# Editing a helical minibinder against a bacterial ACT domain-containing protein

The target is an ACT domain-containing protein from bacteria.

Target sequence: MTIDHTAPHWLVTVTGADKPGIIAAIATVLAENEVDVEDVSMTRLSGNFAMILLARGGNEAALRRHLIATAGQLEMKIHLESASSDVSSAEPNAFISAAGPNRVGIVAGISRALADHDVNIIEMSTRLLERTRVPVYLVQIECRLEGEWSQVADALASVAEKLGIDLRFEPMQSSDL

Starting minibinder: RRRRRRRRRRRLLREFVTLYYELKYNDPPDDDDIDELRRIYDRADPSDRRYFLSRFDEYRRRR

This is the structural model for those sequences.
Amino acid sequence: MTIDHTAPHWLVTVTGADKPGIIAAIATVLAENEVDVEDVSMTRLSGNFAMILLARGGNEAALRRHLIATAGQLEMKIHLESASSDVSSAEPNAFISAAGPNRVGIVAGISRALADHDVNIIEMSTRLLERTRVPVYLVQIECRLEGEWSQVADALASVAEKLGIDLRFEPMQSSDL
Amino acid sequence: RRRRRRRRRRRLLREFVTLYYELKYNDPPDDDDIDELRRIYDRADPSDRRYFLSRFDEYRRRR
């Protein structure tokens, strides 16, 4: 248990058109408001920017006011919300890959099967493989199972059969050496 | 360093799986592509090769 902080915790989300200087502007506002950034996830998709961060500290009214001003200057959408102080980031222990020609429903089927067993997706990426003879849609997922491996495997196999896709479900060791 | 090694290992797995599916759905697969798959496998730490090997073996059986 850390010894210091009953400070408020925040979830900050940032979305909009990608451009230089977004991270610098947001980081500056947070630093000026004495907000400590605990974790960040950022991505860019087809000219769009999205970032989510967990932070601690600062004064809510001042922080909100400064973030709103910065959102206007950047022409971005920024949302500030109170967050739980309990943050758990589990390492993935399972990897799923699924492939098929431009198949609608692959992500929906896999994600529903995982959700039915209380499995959260830690990371997901999709890619259209165009070097192949026909275009192939590839989904790659990292998740963590706390048990029920055979039940999850059976559910995923049923998804693969229903959709006619090539699906692999593999354990993924996270041990350090 | 260990967190960077874990991120590199996960990135390498995703690259391997991407190439594996490109080879699987490319008929016929090029020997150069098979060699690249092997090079990725050879660069992996021994603990990671367990995950690569299961996919690599499947590919070899198909071929």

Every structure and binding result here was computed, not measured, and would need experiments to confirm it.

## The first turns of helix 1

The first mutant carried two edits near the start of the binder's helix 1: arginine 2 to leucine and arginine 6 to histidine. Predicted binding was unchanged, and the starting design remained the incumbent. Arg2 had hydrogen-bonded to the backbone of the target's Leu177 and packed against that residue; Leu2 kept no lasting contact. Arg6 had formed a salt bridge with the target's Glu91. His6 replaced it with hydrogen bonds to Glu91 and the target's Ser174. The new polar contacts may have offset what was lost at position 2, though the pair cannot be separated.

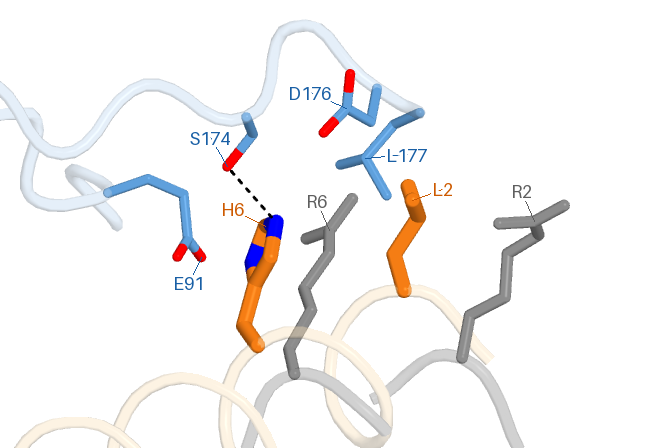
Arginine 6 to histidine and arginine 2 to leucine, with the old side chains gray, the new ones orange and the target's Glu91, Ser174, Asp176 and Leu177 blue. The close-ups each come from a single predicted structure, whose polar contacts are dashed; the text counts only contacts that most of the models share.

The next mutant held a single edit, arginine 9 to glutamic acid, also on helix 1. It ranked level with the incumbent, which stayed in place. Arg9 had come only marginally near the target's Gln173, and Glu9 made no stable contact at all. Reversing the charge probably mattered little because the original side chain was doing so little at the interface.

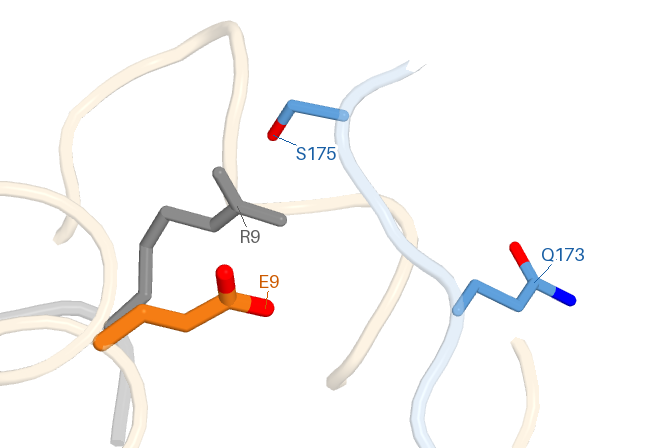
Arginine 9 to glutamic acid, near the target's Gln173 and Ser175.

## Helix 3 beside Phe95, Ser97 and the target's final residues

Three edits on the binder's helix 3 came together: arginine 50 to alanine, tyrosine 51 to aspartic acid and arginine 55 to tyrosine. By the model this mutant was more likely to bind, and it became the incumbent. Arg55 had packed only against the target's Glu170. Tyr55 reached the target's Phe95, Arg168 and Glu170, and hydrogen-bonded to Ser97. At position 51, tyrosine's packing on the target's Pro171 gave way to aspartic acid's contacts with Met172 and Gln173, including a hydrogen bond to the Gln173 backbone. Position 50 stayed marginal throughout. An aromatic side chain with a polar hydroxyl plausibly suits the mixed surface near position 55, but this mutant alone could not assign the credit.

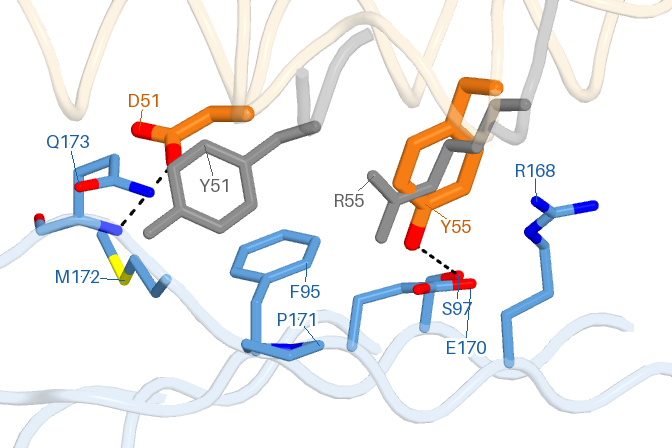
Arginine 55 to tyrosine and tyrosine 51 to aspartic acid, with the target's Phe95, Ser97, Arg168, Glu170, Pro171, Met172 and Gln173.

From that incumbent, three helix 1 edits were combined: arginine 9 to tyrosine, leucine 13 to phenylalanine and leucine 19 to alanine. Predicted binding did not move, so the incumbent was kept. Leu13 had packed against the target's Phe95 and Met172, whereas Phe13 held only Phe95. Tyr9, like Arg9 before it, stayed at the fringe of the target's final residues. Leu19 had been only loosely near the target's Arg131, and Ala19 lost even that. Elsewhere, the binder's Thr18 gained a hydrogen bond to the target's Gln140 and Glu36 a salt bridge with Arg131, while Tyr55 no longer packed on Phe95. These gains and losses may have roughly cancelled.

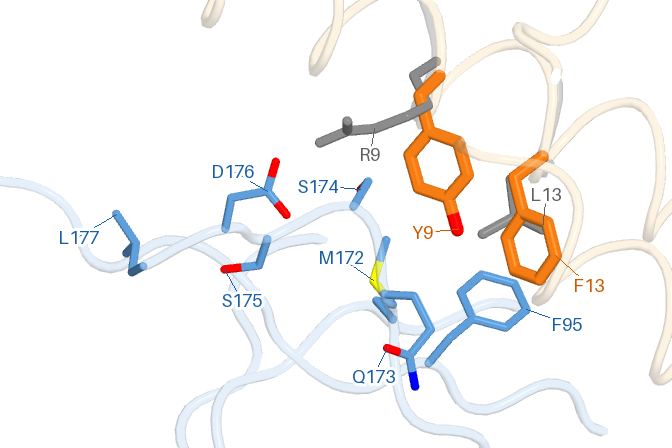
Arginine 9 to tyrosine and leucine 13 to phenylalanine, near the target's Phe95 and its residues Met172 to Leu177.

The following mutant joined arginine 3 to tyrosine on helix 1 with tyrosine 55 to tryptophan on helix 3. It ranked worse, and the incumbent stood. Arg3 had made a salt bridge with the target's Asp39; uncharged Tyr3 made no lasting contact. Trp55 still packed against the target's Phe95, Arg168 and Glu170, and also Ser97, but the hydrogen bond to Ser97 was gone. Losing a charge pair and a polar contact together could account for the drop, without showing which edit cost more.

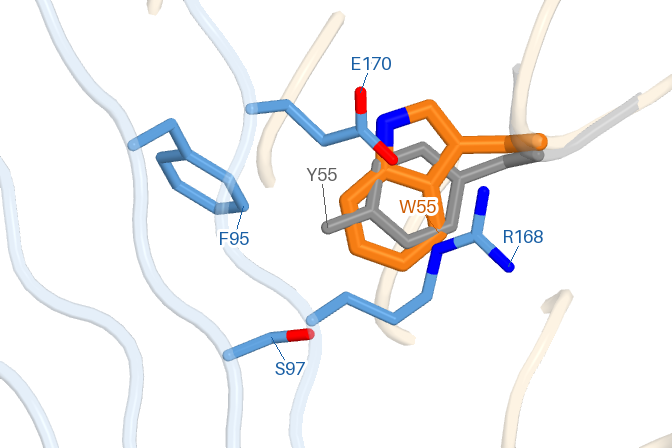
Tyrosine 55 to tryptophan, beside the target's Phe95, Ser97, Arg168 and Glu170.

## The loop after helix 1, and helix 3 again

One edit was made in the loop that follows the binder's helix 1: aspartic acid 27 to glutamine. Predicted binding fell sharply, and the incumbent was retained. Asp27 had packed against the target's Arg133 and paired with it in a salt bridge. Glutamine is polar but uncharged, so it cannot supply that pairing, which is a likely part of the reason. The model could not settle on a placement for this mutant, leaving no reliable new contacts to compare.

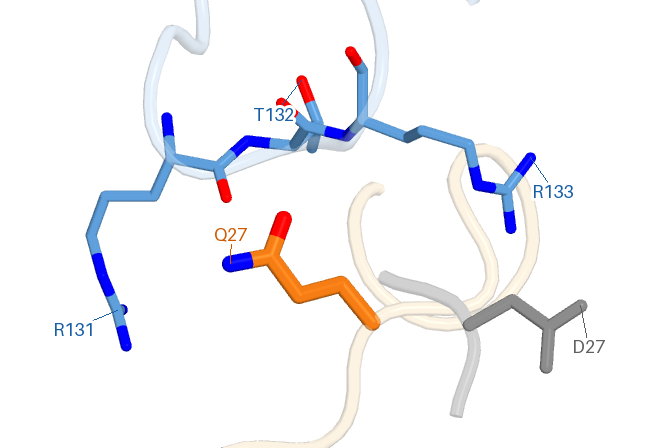
Aspartic acid 27 to glutamine, with the mutant laid onto the earlier design's pose near the target's Arg131, Thr132 and Arg133.

Three edits then arrived at once: glutamic acid 22 to arginine and tyrosine 25 to arginine, both late in helix 1, and tyrosine 55 to tryptophan on helix 3. This mutant ranked far lower than the incumbent, which carried on. Glu22 had packed on the target's Leu129 and Arg131 and formed a salt bridge with the latter. Tyr25 had packed against the target's Thr132 and Val136, hydrogen-bonded to the backbone of Ala99, and joined its own backbone to that of Arg133. Arg22 would put like charge near Arg131, a plausible penalty. With no trustworthy placement of the mutant, however, the harm could not be divided among the three edits.

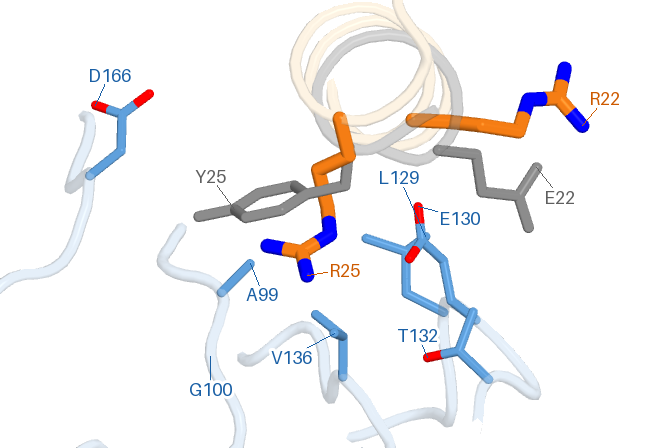
Tyrosine 25 to arginine and glutamic acid 22 to arginine, around the target's Ala99, Gly100, Leu129, Glu130, Thr132, Val136 and Asp166.

Next, tyrosine 55 to arginine was tested alone, with the incumbent's Ala50 and Asp51 left in place. The result was a lower rank, and Tyr55 stayed in the incumbent. Arg55 formed a salt bridge with the target's Glu170 but gave up the packing on Phe95 and Arg168 and the hydrogen bond to Ser97. The binder's Tyr20 and Asp51 also lost their hydrogen bonds to the target's Arg168 and Gln173. One charge pair apparently did not replace tyrosine's broader mix of contacts. Here the effect belonged to position 55 itself.

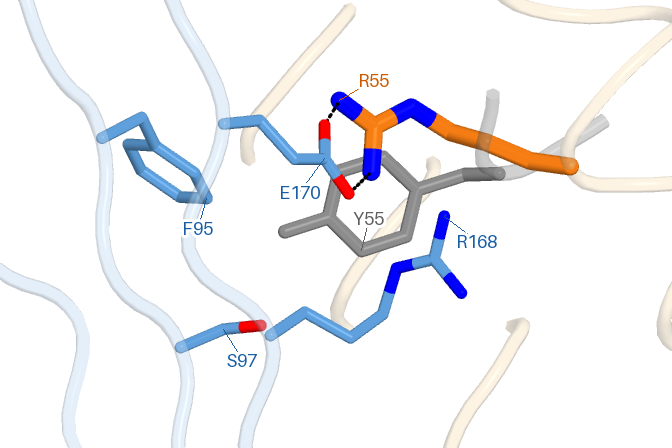
Tyrosine 55 to arginine, with the target's Phe95, Ser97, Arg168 and Glu170.

## The end of helix 1 around Arg131 and Arg133

Glutamic acid 22 to isoleucine, at the end of helix 1, was paired with asparagine 26 to serine in the loop just beyond. The model ranked this mutant better, and it replaced the incumbent. Ile22 gave up the salt bridge with the target's Arg131 but still packed on Leu129 and Arg131. Ser26 sat marginally near the target's Arg131, Thr132 and Arg133, where Asn26 had brushed only the first. The binder's Ser54 gained a hydrogen bond to the target's Arg168, while Tyr55 lost its packing on Phe95. A nonpolar side chain may suit Leu129 better than a charged one, but the two edits were never separated.

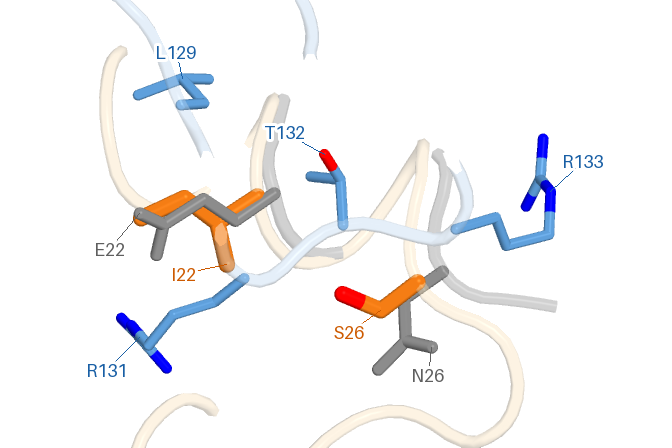
Glutamic acid 22 to isoleucine and asparagine 26 to serine, near the target's Leu129, Arg131, Thr132 and Arg133.

The new incumbent was then given tyrosine 25 to tryptophan in helix 1, aspartic acid 33 to glutamic acid in helix 2 and serine 54 to glutamine in helix 3. Binding was predicted to be much less likely, and the incumbent was unchanged. Trp25 kept its packing on the target's Thr132 and Val136, but moved from Ala99 to Gly100 and Pro101. Glu33 preserved the salt bridge with the target's Arg131. Ser54's side-chain hydrogen bonds to the target's Arg168 and Glu170 were replaced by a backbone hydrogen bond to Arg168 and packing on Glu170. The binder's Tyr20 also lost its hydrogen bond to Arg168. So many contacts survived that they do not fully explain so large a fall.

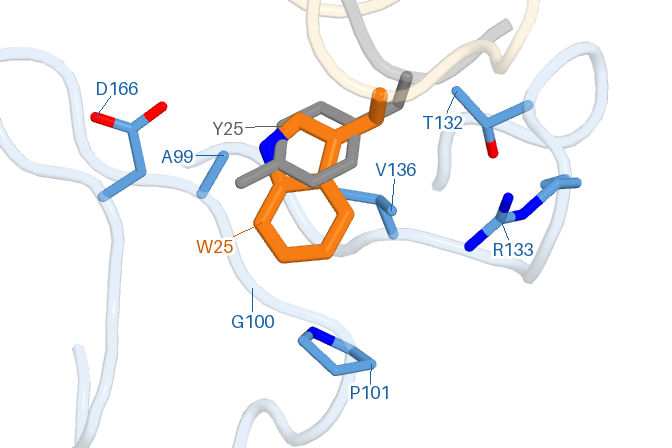
Tyrosine 25 to tryptophan, near the target's Ala99, Gly100, Pro101, Thr132, Arg133, Val136 and Asp166.

Three helix 1 edits followed: arginine 6 to asparagine, tyrosine 21 to glutamic acid and isoleucine 22 to tyrosine. Predicted binding was greatly reduced, and the incumbent held. Arg6 had paired with the target's Glu91. Tyr21 had hydrogen-bonded to the target's Ser97 while packing on Ser97, Ala99, Leu138 and Asp166, and Ile22 had covered Leu129 and Arg131. A negative charge at position 21 would sit poorly beside Asp166 and nonpolar Leu138, a plausible contribution to the loss. The mutant had no dependable modelled placement, and the three edits remain entangled.

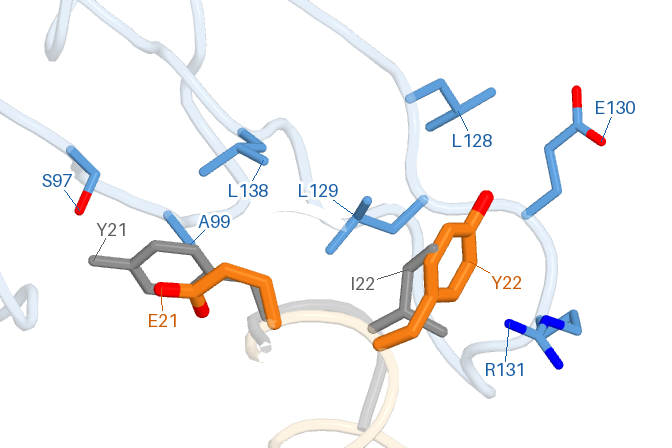
Tyrosine 21 to glutamic acid and isoleucine 22 to tyrosine, with the target's Ser97, Ala99, Leu128, Leu129, Glu130, Arg131 and Leu138.

Arginine 9 to glutamic acid returned, this time with aspartic acid 30 to tyrosine in the loop after helix 1. The pair ranked lower than the incumbent, which survived. In this background Arg9 had packed on the target's Gln173 and hydrogen-bonded to its backbone; Glu9 did neither. Asp30 had been only marginally near the target's Arg131, and Tyr30 found no steady partner. Arg10 gained a salt bridge with the target's Glu91, but Arg6 stopped packing there and Leu13 lost Met172. The lost contacts fit a decline, yet do not reveal which edit drove it.

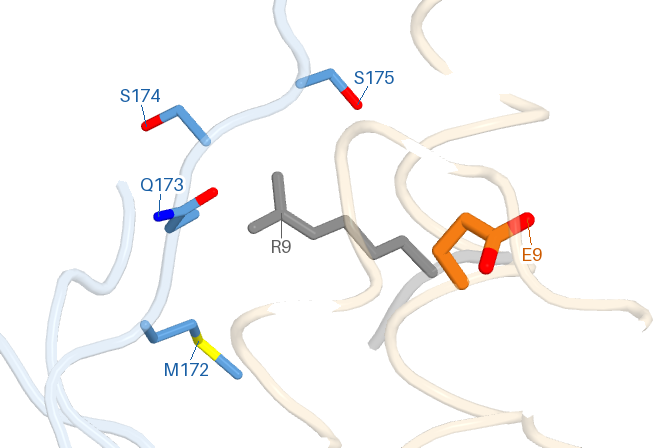
Arginine 9 to glutamic acid, near the target's Met172, Gln173, Ser174 and Ser175.

Another helix 1 mutant combined arginine 14 to glutamine, tyrosine 21 to phenylalanine and tyrosine 25 to proline. It was far less likely to bind, by the model, and the incumbent continued. Arg14 had packed on the target's Phe95 and Gln140 and paired with Glu142. Tyr21 had supplied the hydrogen bond to Ser97, which phenylalanine, lacking a hydroxyl, cannot make. Tyr25 had packed on Ala99, Thr132 and Val136 and used its backbone to bond with Arg133. Proline lacks the backbone hydrogen of other residues and often disrupts helices, so it is a reasonable suspect, but no edit was isolated and no confident arrangement emerged.

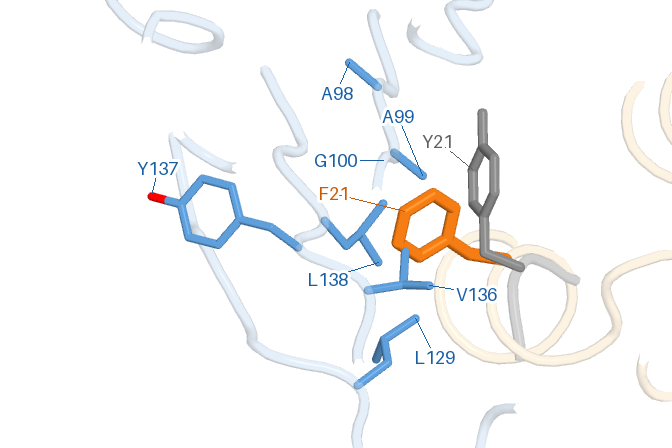
Tyrosine 21 to phenylalanine, with the mutant laid onto the earlier design's pose near the target's Ala98, Ala99, Gly100, Leu129, Val136, Tyr137 and Leu138.

## Helix 3, facing the target and facing away

Glutamic acid 58 to threonine was a lone edit towards the end of helix 3. Predicted binding stayed the same, and so did the incumbent. Neither Glu58 nor Thr58 had a steady contact with the target, which fits the absence of any clear effect.

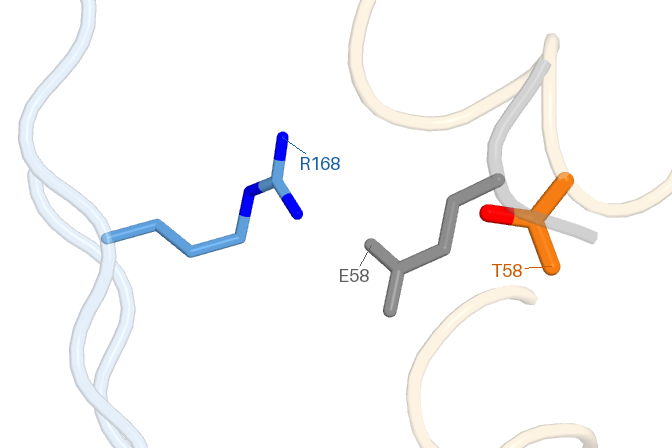
Glutamic acid 58 to threonine, with the target's Arg168.

Leucine 13 to isoleucine on helix 1 was next joined to tyrosine 55 to leucine on helix 3. The mutant ranked worse, leaving the incumbent as it was. Ile13 kept the target's Phe95 but lost Met172. Leu55 still packed on Arg168, yet lost Glu170 and the hydrogen bond to Ser97. A purely nonpolar side chain at position 55 cannot replace tyrosine's polar contact, a likely part of the decline, though position 13 had changed too.

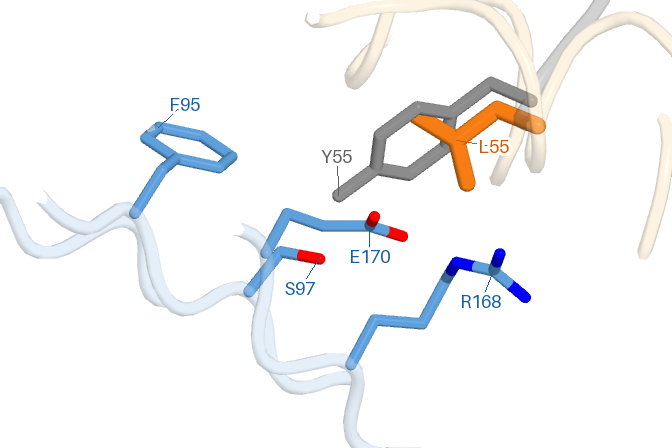
Tyrosine 55 to leucine, beside the target's Phe95, Ser97, Arg168 and Glu170.

Serine 47 to threonine, near the start of helix 3, was tried alone. It ranked about the same, and the incumbent remained. Ser47 had been only marginally close to the target's Gln173; Thr47 was similarly loose there and near Ser175. The binder's Asp51 gained packing on Gln173 while Arg9 lost its hydrogen bond to that residue's backbone. Serine and threonine are both small and carry a hydroxyl, so a muted effect is unsurprising.

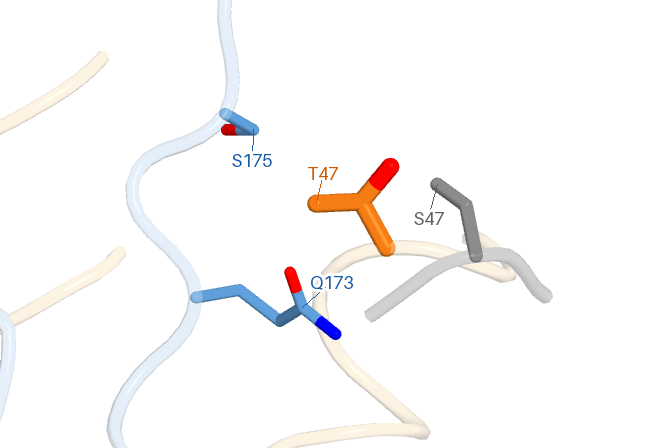
Serine 47 to threonine, near the target's Gln173 and Ser175.

A further single edit changed tyrosine 55 to glutamine. Predicted binding declined, and the incumbent kept its tyrosine. Gln55 packed on the target's Arg168 and hydrogen-bonded to it, but lost Ser97 and Glu170. The binder's Tyr20 and Ser54 also lost hydrogen bonds to Arg168. Polarity without an aromatic ring seems not to have been enough at this position.

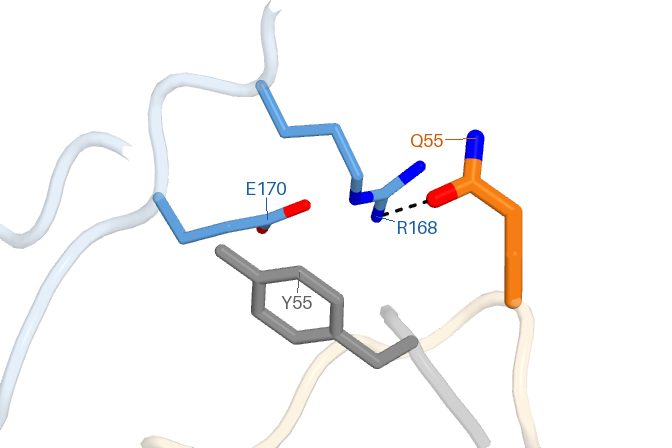
Tyrosine 55 to glutamine, with the old binder laid onto the new pose near the target's Arg168 and Glu170.

Leucine 53 to arginine, also on helix 3, was another lone edit. This mutant ranked higher and became the incumbent. Neither Leu53 nor Arg53 made a steady contact with the target. Elsewhere, the binder's Tyr25 gained a hydrogen bond to the target's Asp166, while Tyr20 lost one to Arg168. That exchange does not clearly explain the improvement, and the cause stays open.

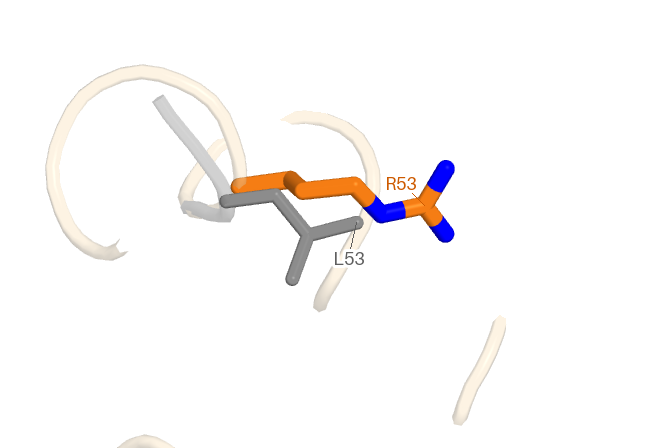
Leucine 53 to arginine, with no target residue close enough to be drawn.

## The charged face of helix 1

Three helix 1 edits were combined on the new incumbent: arginine 3 to lysine, arginine 10 to glutamic acid and lysine 24 to asparagine. Predicted binding was unchanged, and the incumbent was not replaced. Lys3 kept the salt bridge with the target's Asp39. Glu10 exchanged a salt bridge with the target's Glu142 for a like charge nearby, and Asn24 lost Lys24's salt bridge with Asp166. Tyr25 gained a hydrogen bond to the backbone of the target's Ala99. The lost charge pairs would suggest a cost, so the contacts alone do not explain the level result.

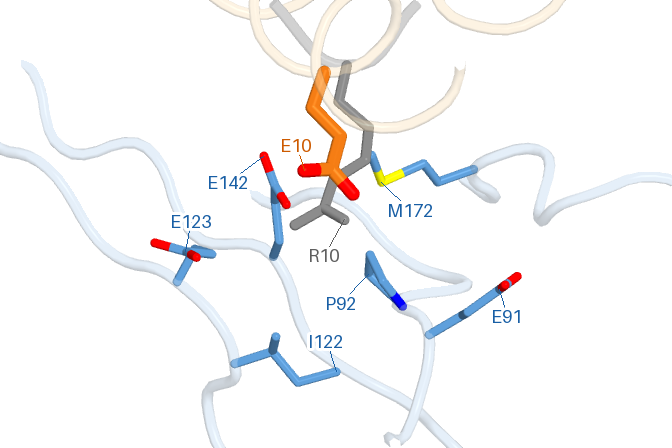
Arginine 10 to glutamic acid, near the target's Glu91, Pro92, Ile122, Glu123, Glu142 and Met172.

## The final design

The leucine 53 to arginine mutant was the overall best, and it ranked far better than the starting design. It carried Ile22, Ser26, Ala50, Asp51, Arg53 and Tyr55, and its modelled interface was confident.

Final minibinder: RRRRRRRRRRRLLREFVTLYYILKYSDPPDDDDIDELRRIYDRADPSDRADFRSYFDEYRRRR

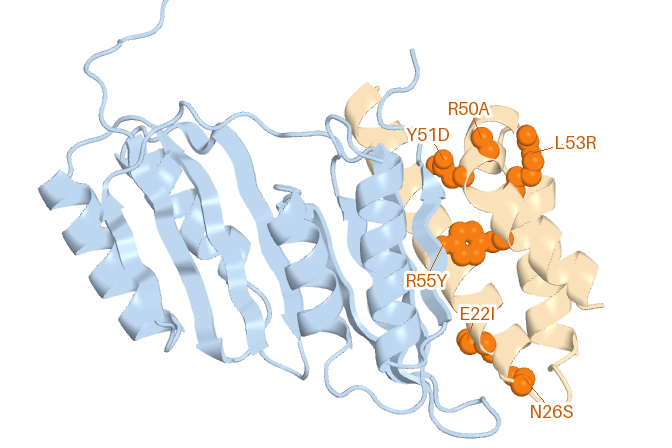
The whole final complex, with the target pale blue, the binder pale orange and the side chains that differ from the start shown as orange spheres.

## What this target wants from a binder

The clearest preference was for tyrosine at binder position 55. Arginine and glutamine each ranked worse there when tested alone, and tryptophan and leucine did so in combinations. The predictions favor an aromatic side chain that can also hydrogen-bond to the target's Ser97 while packing near Arg168 and Glu170.

They also favor keeping Asp27, whose negative charge faces the target's Arg133; the single change to glutamine was strongly unfavorable. Tyr21 and Tyr25 occupy central positions against the target's strands. Every mutant that altered either one ranked far lower, but always with other edits present, so keeping both is prudent rather than proven. At position 22, isoleucine against the target's Leu129 was part of an improvement, while arginine and tyrosine appeared only in combinations that fared badly.

Positive side chains along helix 1 match acidic target residues such as Asp39, Glu91 and Glu142. Not every such pair looked essential: edits at positions 3, 10 and 24 were tolerated together. Position 9 accepted glutamic acid in the starting design, but a later pairing with Tyr30 ranked lower. Leu13 can cover both Phe95 and Met172, though its replacements were never tested alone.

On helix 3, Asp51 belonged to a favorable set, while positions 47 and 58 tolerated threonine. Arg53 was favored without a clear contact-based reason. Overall, the predictions favor preserving the tyrosines and Asp27, matching charge where it faces the target, and avoiding swaps that keep bulk or polarity but lose the combination of the two at position 55.